The target is a bacterial acyltransferase: MLIFKVIYHCIAMIKKILLKIIYGRKVNIQKGVTWRKGFSMMIGKTGKVSIGENCFFNNDCSINSLNNIYIGSNTIMGENVKVYDHNHRFNIENILISEQGFSVGEVSIGENCWIGSNVIILKDAKIGNNCVIAAGSVINDVIPDNSIVRNNTKIDIEKINFIKGNVE

The starting binder is an 84-residue minibinder: MKEILEELVAALAEELKEVENEDDKEWTRLQISALKAYIERYGDDPDPDEDFVAVAKSALEDYKKTGDVIGSTFRIFAWLDENQ

Structure prediction before any mutation:
């Protein structure tokens, strides 16, 4: 257990150095930030990413910026959390989606949040401080401080009505 | 300088062929990528930081003495982390 912690800190340090070499002033990662396998960051020409102290990103998280993504200190993320501050445009008549460019916004996530696994955070999301975001949520709006976002999806459960496998 | 880092990249690439653990492979690939990025951005600097050159030389000498390229190269990254 202690050996695994040391390895992840070393991997996180090297990736932080690599990101600073590639992106320069576009990226600001404070001390104590760690992540597990598969963490990726993509920052376009106009993008900027800031991550506060002691944040943790579990496996396969990604941060993708064309404008501005801010994450406050002591926020932890589960596996496979995806953050985007932009979307393809799609509403210009008679132009291919691939040719319509991007609608960009900002993303801010406050301090001391718990972002559940498989959460997707989209442009214009503003998550306040001390929030808990349930796994599998899609966030594209303002979440006030001290909030819990729950998914109250009701599932439909039926028993399988088996038939005999007497196909000829 | 650039030549020292290029020699370490080559040694890391050879070491990567023998690493079996997937986490250690990722670690080694990241070291290679970071050194290549450094060489591309700063390798042609005519007046490099003398302290960095000393750390890079020391890392290469440690590798030649011990055979541990991953451990020896880590000293370069520790220096960069403290001096960025």
């Amino acid at each position: 257990m202690l050996i695994f912690k040391v390895i992840y800190h070393c991997i996180a340090m090297i990736k932080k150095i690599l990101l600073k070499i590639i992106y320069g002033r576009k990226v600001n990662i404070q001390k104590g930030v760690t992540w597990r396998k598969g963490f990726s960051m993509m920052i376009g020409k106009t993008g900027k990413v800031s991550i506060g102290e002691n944040c943790f990103f579990n496996n396969d998280c990604s941060i993708n910026s064309l404008n501005n993504i801010y994450i406050g200190s002591n926020t932890i993320m589960g596996e496979n959390v995806k953050v985007y501050d932009h979307n393809h445009r799609f509403n210009i008549e008679n132009i291919l989606i691939s040719e319509q460019g991007f609608s960009v916004g900002e993303v801010s996530i406050g301090e001391n949040c718990w972002i559940g696994s498989n959460v997707i955070i989209l442009k214009d999301a503003k998550i306040g401080n001390n929030c808990v975001i349930a796994a599998g949520s899609v966030i594209n709006d303002v979440i006030p401080d001290n909030s819990i976002v729950r998914n109250n999806t009701k599932i439909d459960i039926e028993k399988i009505n088996f038939i005999k496998g007497n196909v000829e | 300088m650039k030549e020292i880092l290029e020699e370490l990249v080559a040694a890391l690439a050879e070491e990567l062929k023998e690493v079996e653990n997937e986490d250690d492979k990722e670690w080694t690939r990241l070291q290679i990528s970071a050194l290549k990025a450094y060489i591309e951005r700063y390798g042609d600097d005519p007046d490099p930081d003398e302290d960095f050159v000393a750390v890079a030389k020391s890392a290469l000498e440690d590798y030649k003495k011990t055979g541990d390229v991953i451990g020896s190269t880590f000293r370069i990254f520790a220096w960069l982390d403290e001096n960025q």

The site is a mostly hydrophobic helical surface of the target, formed by C10, I11, M13, I14, I17, L18 and I21 and bordered by K15, K16, K20 and the loop residue K37. The binder meets it with helix 2 (contacts from D23 to R41), helix 4 (F74 to D81) and the terminal Q84. All structures and outcomes here are computed predictions, unverified by experiment.

The first mutant combines A34I, R41D and F77L. In the starting design, our incumbent, A34 touches target L18, R41 lies against I21 and hydrogen-bonds to its backbone, and F77 covers I14 and I17. As a result of these substitutions, predicted affinity decreases. No reliable complex emerges, so contacts cannot tell us which change is responsible.

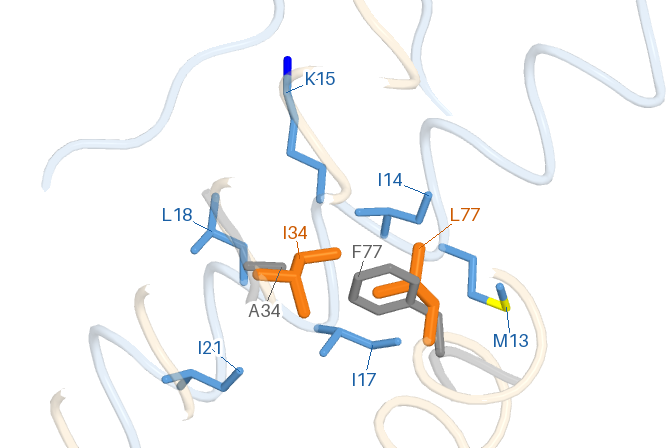
A34I and F77L are overlaid on the incumbent's pose, with old side chains gray, new ones orange, and target residues including I14, I17 and L18 blue. Throughout, dashed lines are the polar contacts of just the one model drawn; the discussion ignores those that don't recur across predictions.

Next come A34L, facing target L18, and F74M, replacing a ring that rests on C10 and M13. This variant is predicted to engage the target less strongly than the incumbent does. Its placement is uncertain. Leucine may crowd a space that suits alanine, but its effect is not isolated.

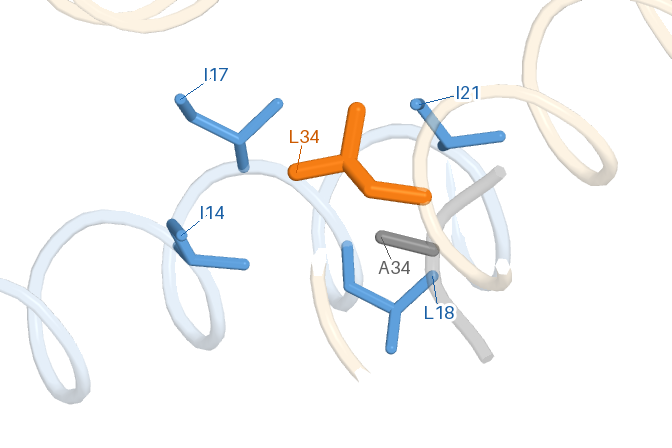
A34L is shown with target I14, I17, L18 and I21.

Here Q31Y and R41V are examined, at helix 2 positions touching target I14 and I21, respectively. Modelled binding is diminished, and no dependable arrangement is found. Valine cannot make arginine's side-chain hydrogen bond, though the bulk of tyrosine could equally be the trouble.

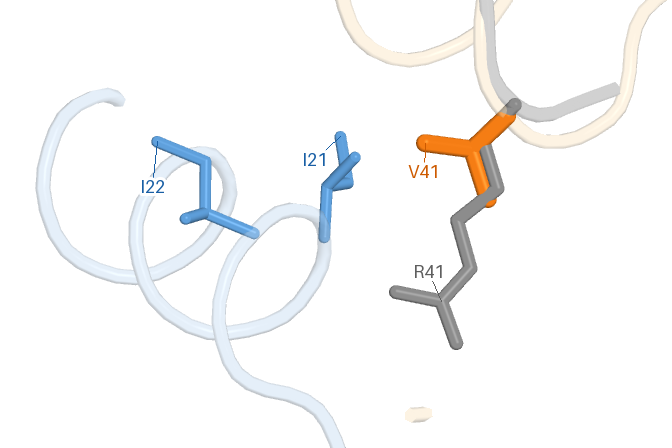
R41V is shown beside target I21 and I22.

A34I, opposite target L18, is now paired with D81Y, where the aspartate touches M13 and forms a salt bridge with K16. As a result, computed affinity falls. The binding geometry is unresolved; a lost charge pair and crowding at position 34 are both plausible causes.

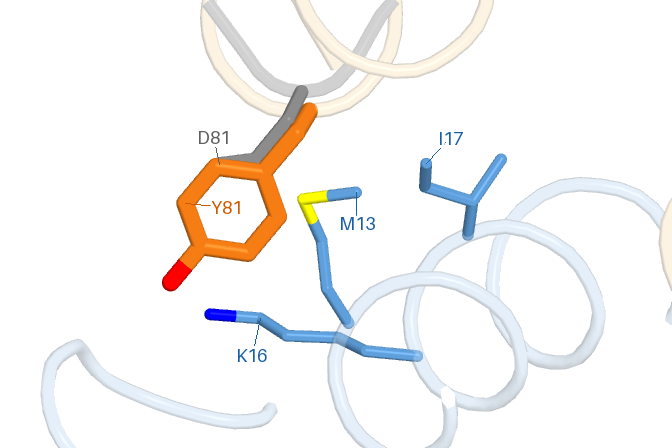
D81Y appears with target M13, K16 and I17.

E26L and R41W replace a salt-bridge partner of target K15 and the hydrogen-bond donor to I21. The variant is expected to bind less strongly than the incumbent. It has no convincing docked position, so I can only suspect that the added hydrophobic surface fails to repay the polar interactions.

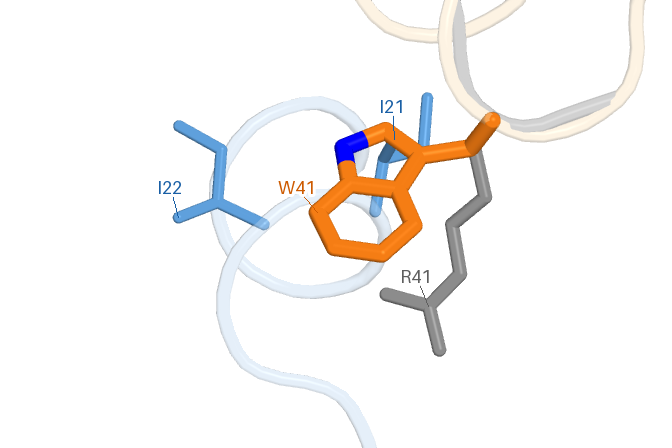
R41W is overlaid on the incumbent's pose near target I21 and I22.

Here we examine E26V, A34S and F77Q, whose original residues meet target K15, L18 and the I14/I17 pair, respectively. Predicted binding is diminished, with no trustworthy interface to inspect. Placing polar serine and glutamine against aliphatic side chains may be costly.

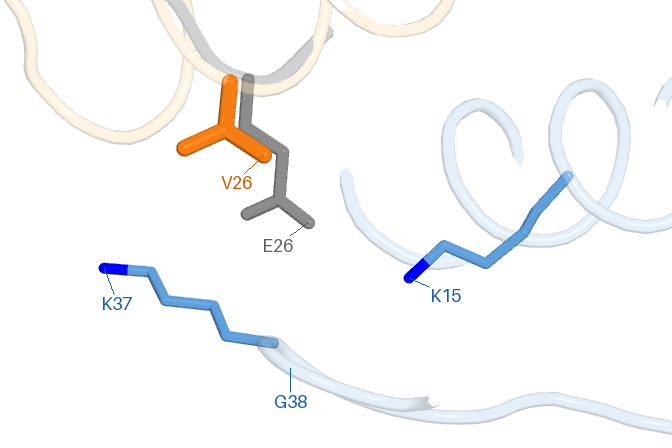
E26V is superimposed on the incumbent's pose with target K15, K37 and G38.

On helix 4, F77L changes the ring over target I14 and I17, while A78Y enlarges a residue that only grazes M13. With these substitutions, predicted affinity decreases. The model cannot place the binder with confidence, leaving lost packing and a crowded tyrosine as guesses.

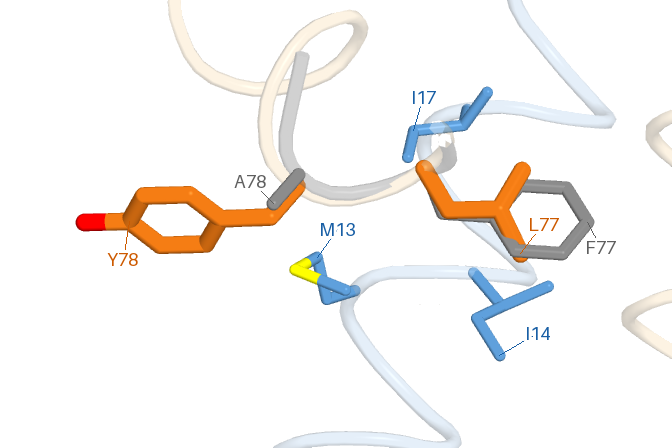
F77L and A78Y are shown with target M13, I14 and I17.

The next mutant carries S33V, R41Y and F77W. S33 scarcely reaches target L18, R41 holds I21, and F77 spans I14 and I17. This variant engages the target less strongly than the incumbent in the prediction. Without a well-defined complex, the cause remains open.

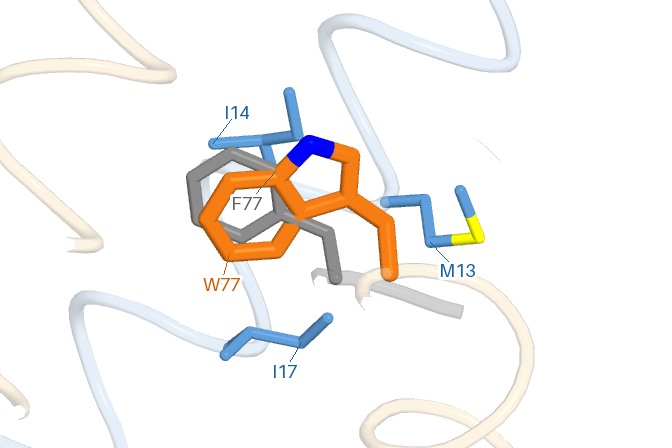
F77W is shown with target M13, I14 and I17.

Here W27H and F74M are examined. The tryptophan lies across target C10, I11 and I14, and the phenylalanine against C10 and M13. Predicted binding is greatly enhanced, and this mutant becomes the incumbent. H27 touches just I11, while M74 reaches C10 and I14. Two large aromatics converging on C10 may have kept the helices from seating well. F74M also appeared in a losing mutant, with A34L, so neither substitution can be credited alone.

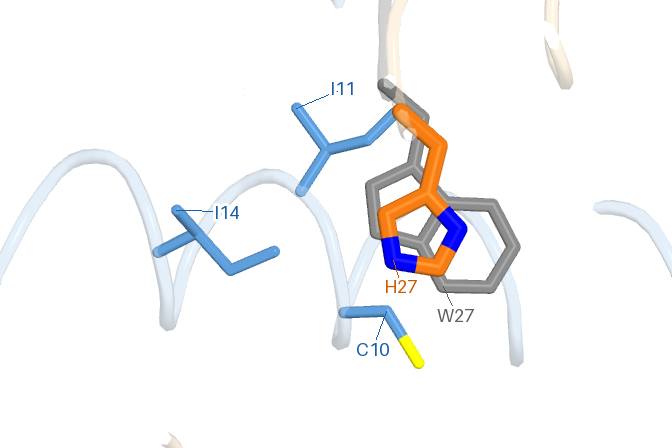
W27H is shown against target C10, I11 and I14.

On that background, H27M replaces the histidine on target I11, and S33M the serine at the fringe of L18. As a result, predicted affinity increases, and both are carried forward. M27 spreads over I7, I11 and I14, and M33 packs against L18. Binder D23 also gains contact with target I7, and binder A37 with I21. Flexible, nonpolar methionines probably fit this aliphatic surface better than the polar residues did, though their shares cannot be separated.

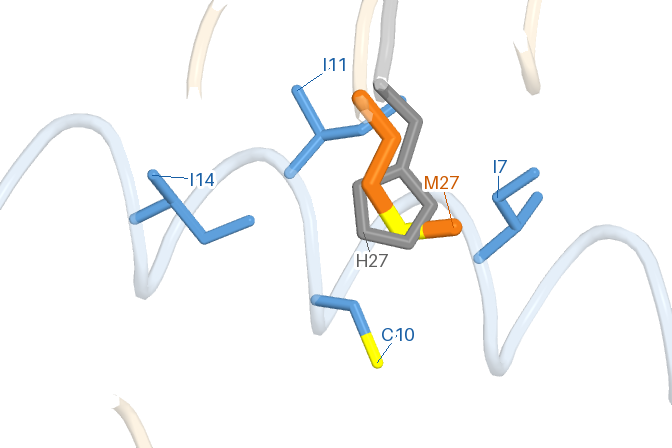
H27M appears among target I7, C10, I11 and I14.

D23E, M27L and A78N follow. D23 touches target I7 and pairs with K37, M27 covers I7, I11 and I14, and A78 skims M13. The variant is predicted to engage the target about as strongly as the incumbent, which stays. E23 leaves K37 for F4 and Y8, L27 sits on C10 and I11, and N78 remains peripheral, while binder E26 regains its salt bridge with K15. The gains and losses may simply cancel.

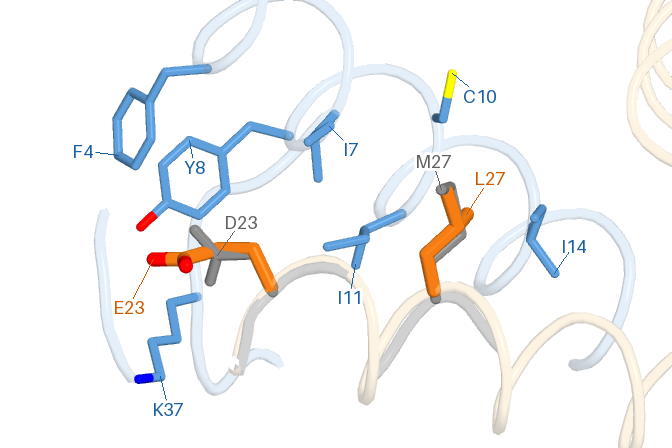
D23E and M27L are shown with target residues including F4, Y8, C10, I11 and K37.

Here M33S and L80F are examined, changing the methionine on target L18 and the leucine on I17. Computed binding is sharply diminished. S33 hardly reaches L18, although F80 still meets I17. Binder A37 and R41 lose their packing against I21, and Q84 loses K20. The shorter serine, the bulkier ring or both may unsettle this end of the interface.

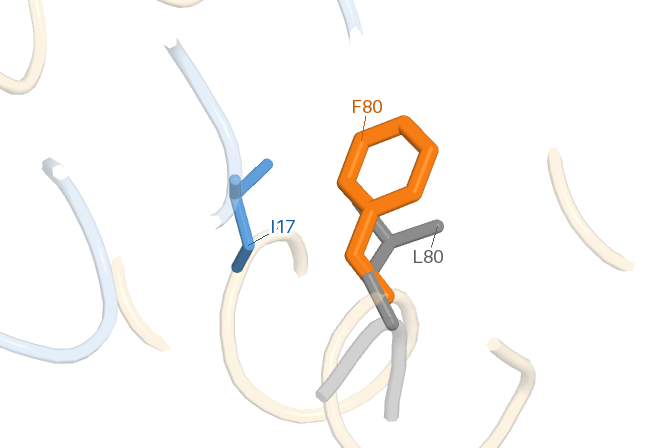
L80F is shown against target I17.

D23S removes the carboxylate that pairs with target K37 beside I7, and L80Y replaces the leucine on I17. As a result, predicted affinity drops steeply. S23 keeps I7 but has no salt bridge, and Y80 stays on I17. Elsewhere, binder M27 trades I14 for C10, Q31 gains I14, F77 gains M13, and Q84 again loses K20. Both aromatics tried at position 80 accompany large losses, which suggests a poor fit, but neither is tested alone.

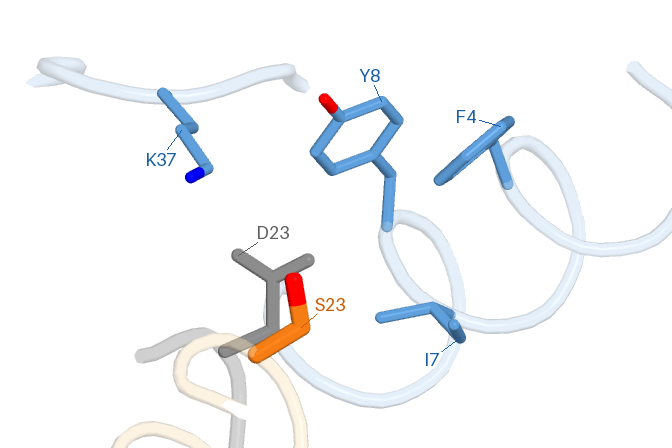
D23S is shown with target F4, I7, Y8 and K37.

Another mutant combines D24I, M74L and Q84L. D24 only brushes target I7, M74 contacts C10 and I14, and Q84 lies along K20. This variant is predicted to engage the target more strongly than the incumbent, and replaces it. I24 stays marginal, L74 keeps C10, and L84 moves onto I21. Binder Y42 also reaches I21 and Q31 gains I14, whereas D23 loses I7 and M27 loses I7 and I14. Fuller burial of I21 is a reasonable explanation, though no single substitution can claim the gain.

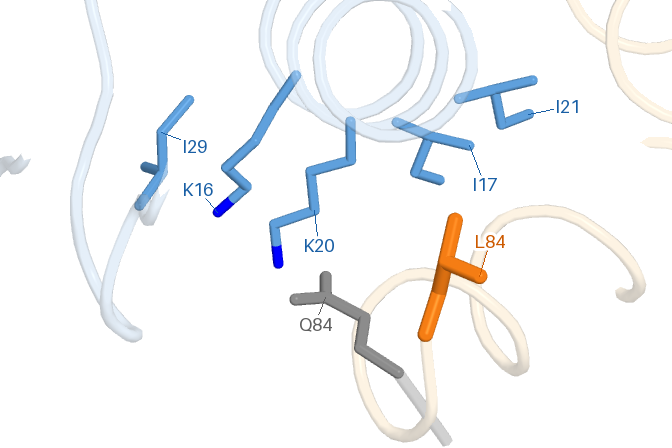
Q84L is shown with target K16, I17, K20, I21 and I29.

Here D23E and R41V are examined. D23 now packs against target Y8, hydrogen-bonds to it and pairs with K37; R41 contacts I21 and its backbone. Modelled binding is essentially unaffected, and the incumbent stays. E23 makes only glancing contact with F4, I7 and I11, while V41 still rests on I21. The contacts do not explain why losing these polar interactions costs so little.

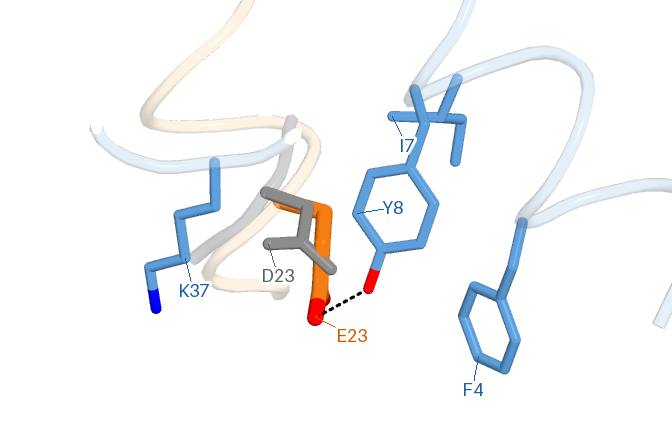
D23E is shown with target F4, I7, Y8 and K37.

The best design of the series carries D24I, W27M, S33M, F74L and Q84L. It has a confidently modelled interface and is predicted to bind far better than the start.

Its sequence is: MKEILEELVAALAEELKEVENEDIKEMTRLQIMALKAYIERYGDDPDPDEDFVAVAKSALEDYKKTGDVIGSTLRIFAWLDENL

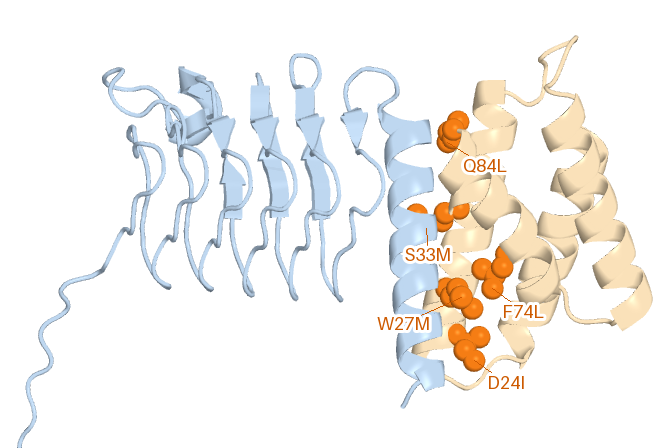
The whole final complex shows the target in pale blue and the binder in pale orange, with side chains that differ from the start as orange spheres.

The predictions favor a continuous hydrophobic face along the target helix from C10 to I21. Near C10 and I11, they prefer medium-sized side chains such as methionine or leucine at binder positions 27 and 74 to the tryptophan and phenylalanine pair. In the middle, binder L30, Q31 and F77 cover target I14, F77 and L80 cover I17, and a long M33 beside a small A34 meets L18. Target I21 is enclosed by binder A37, Y38, R41, Y42 and a nonpolar L84.

At the edges, binder D81 and D23 pair with target K16 and K37, although the polar contacts of D23 and R41 appear dispensable in the best design. The predictions argue against aromatics at 80, a return to serine at 33, and replacing A34 or F77, bearing in mind that each warning comes from mutants with more than one substitution.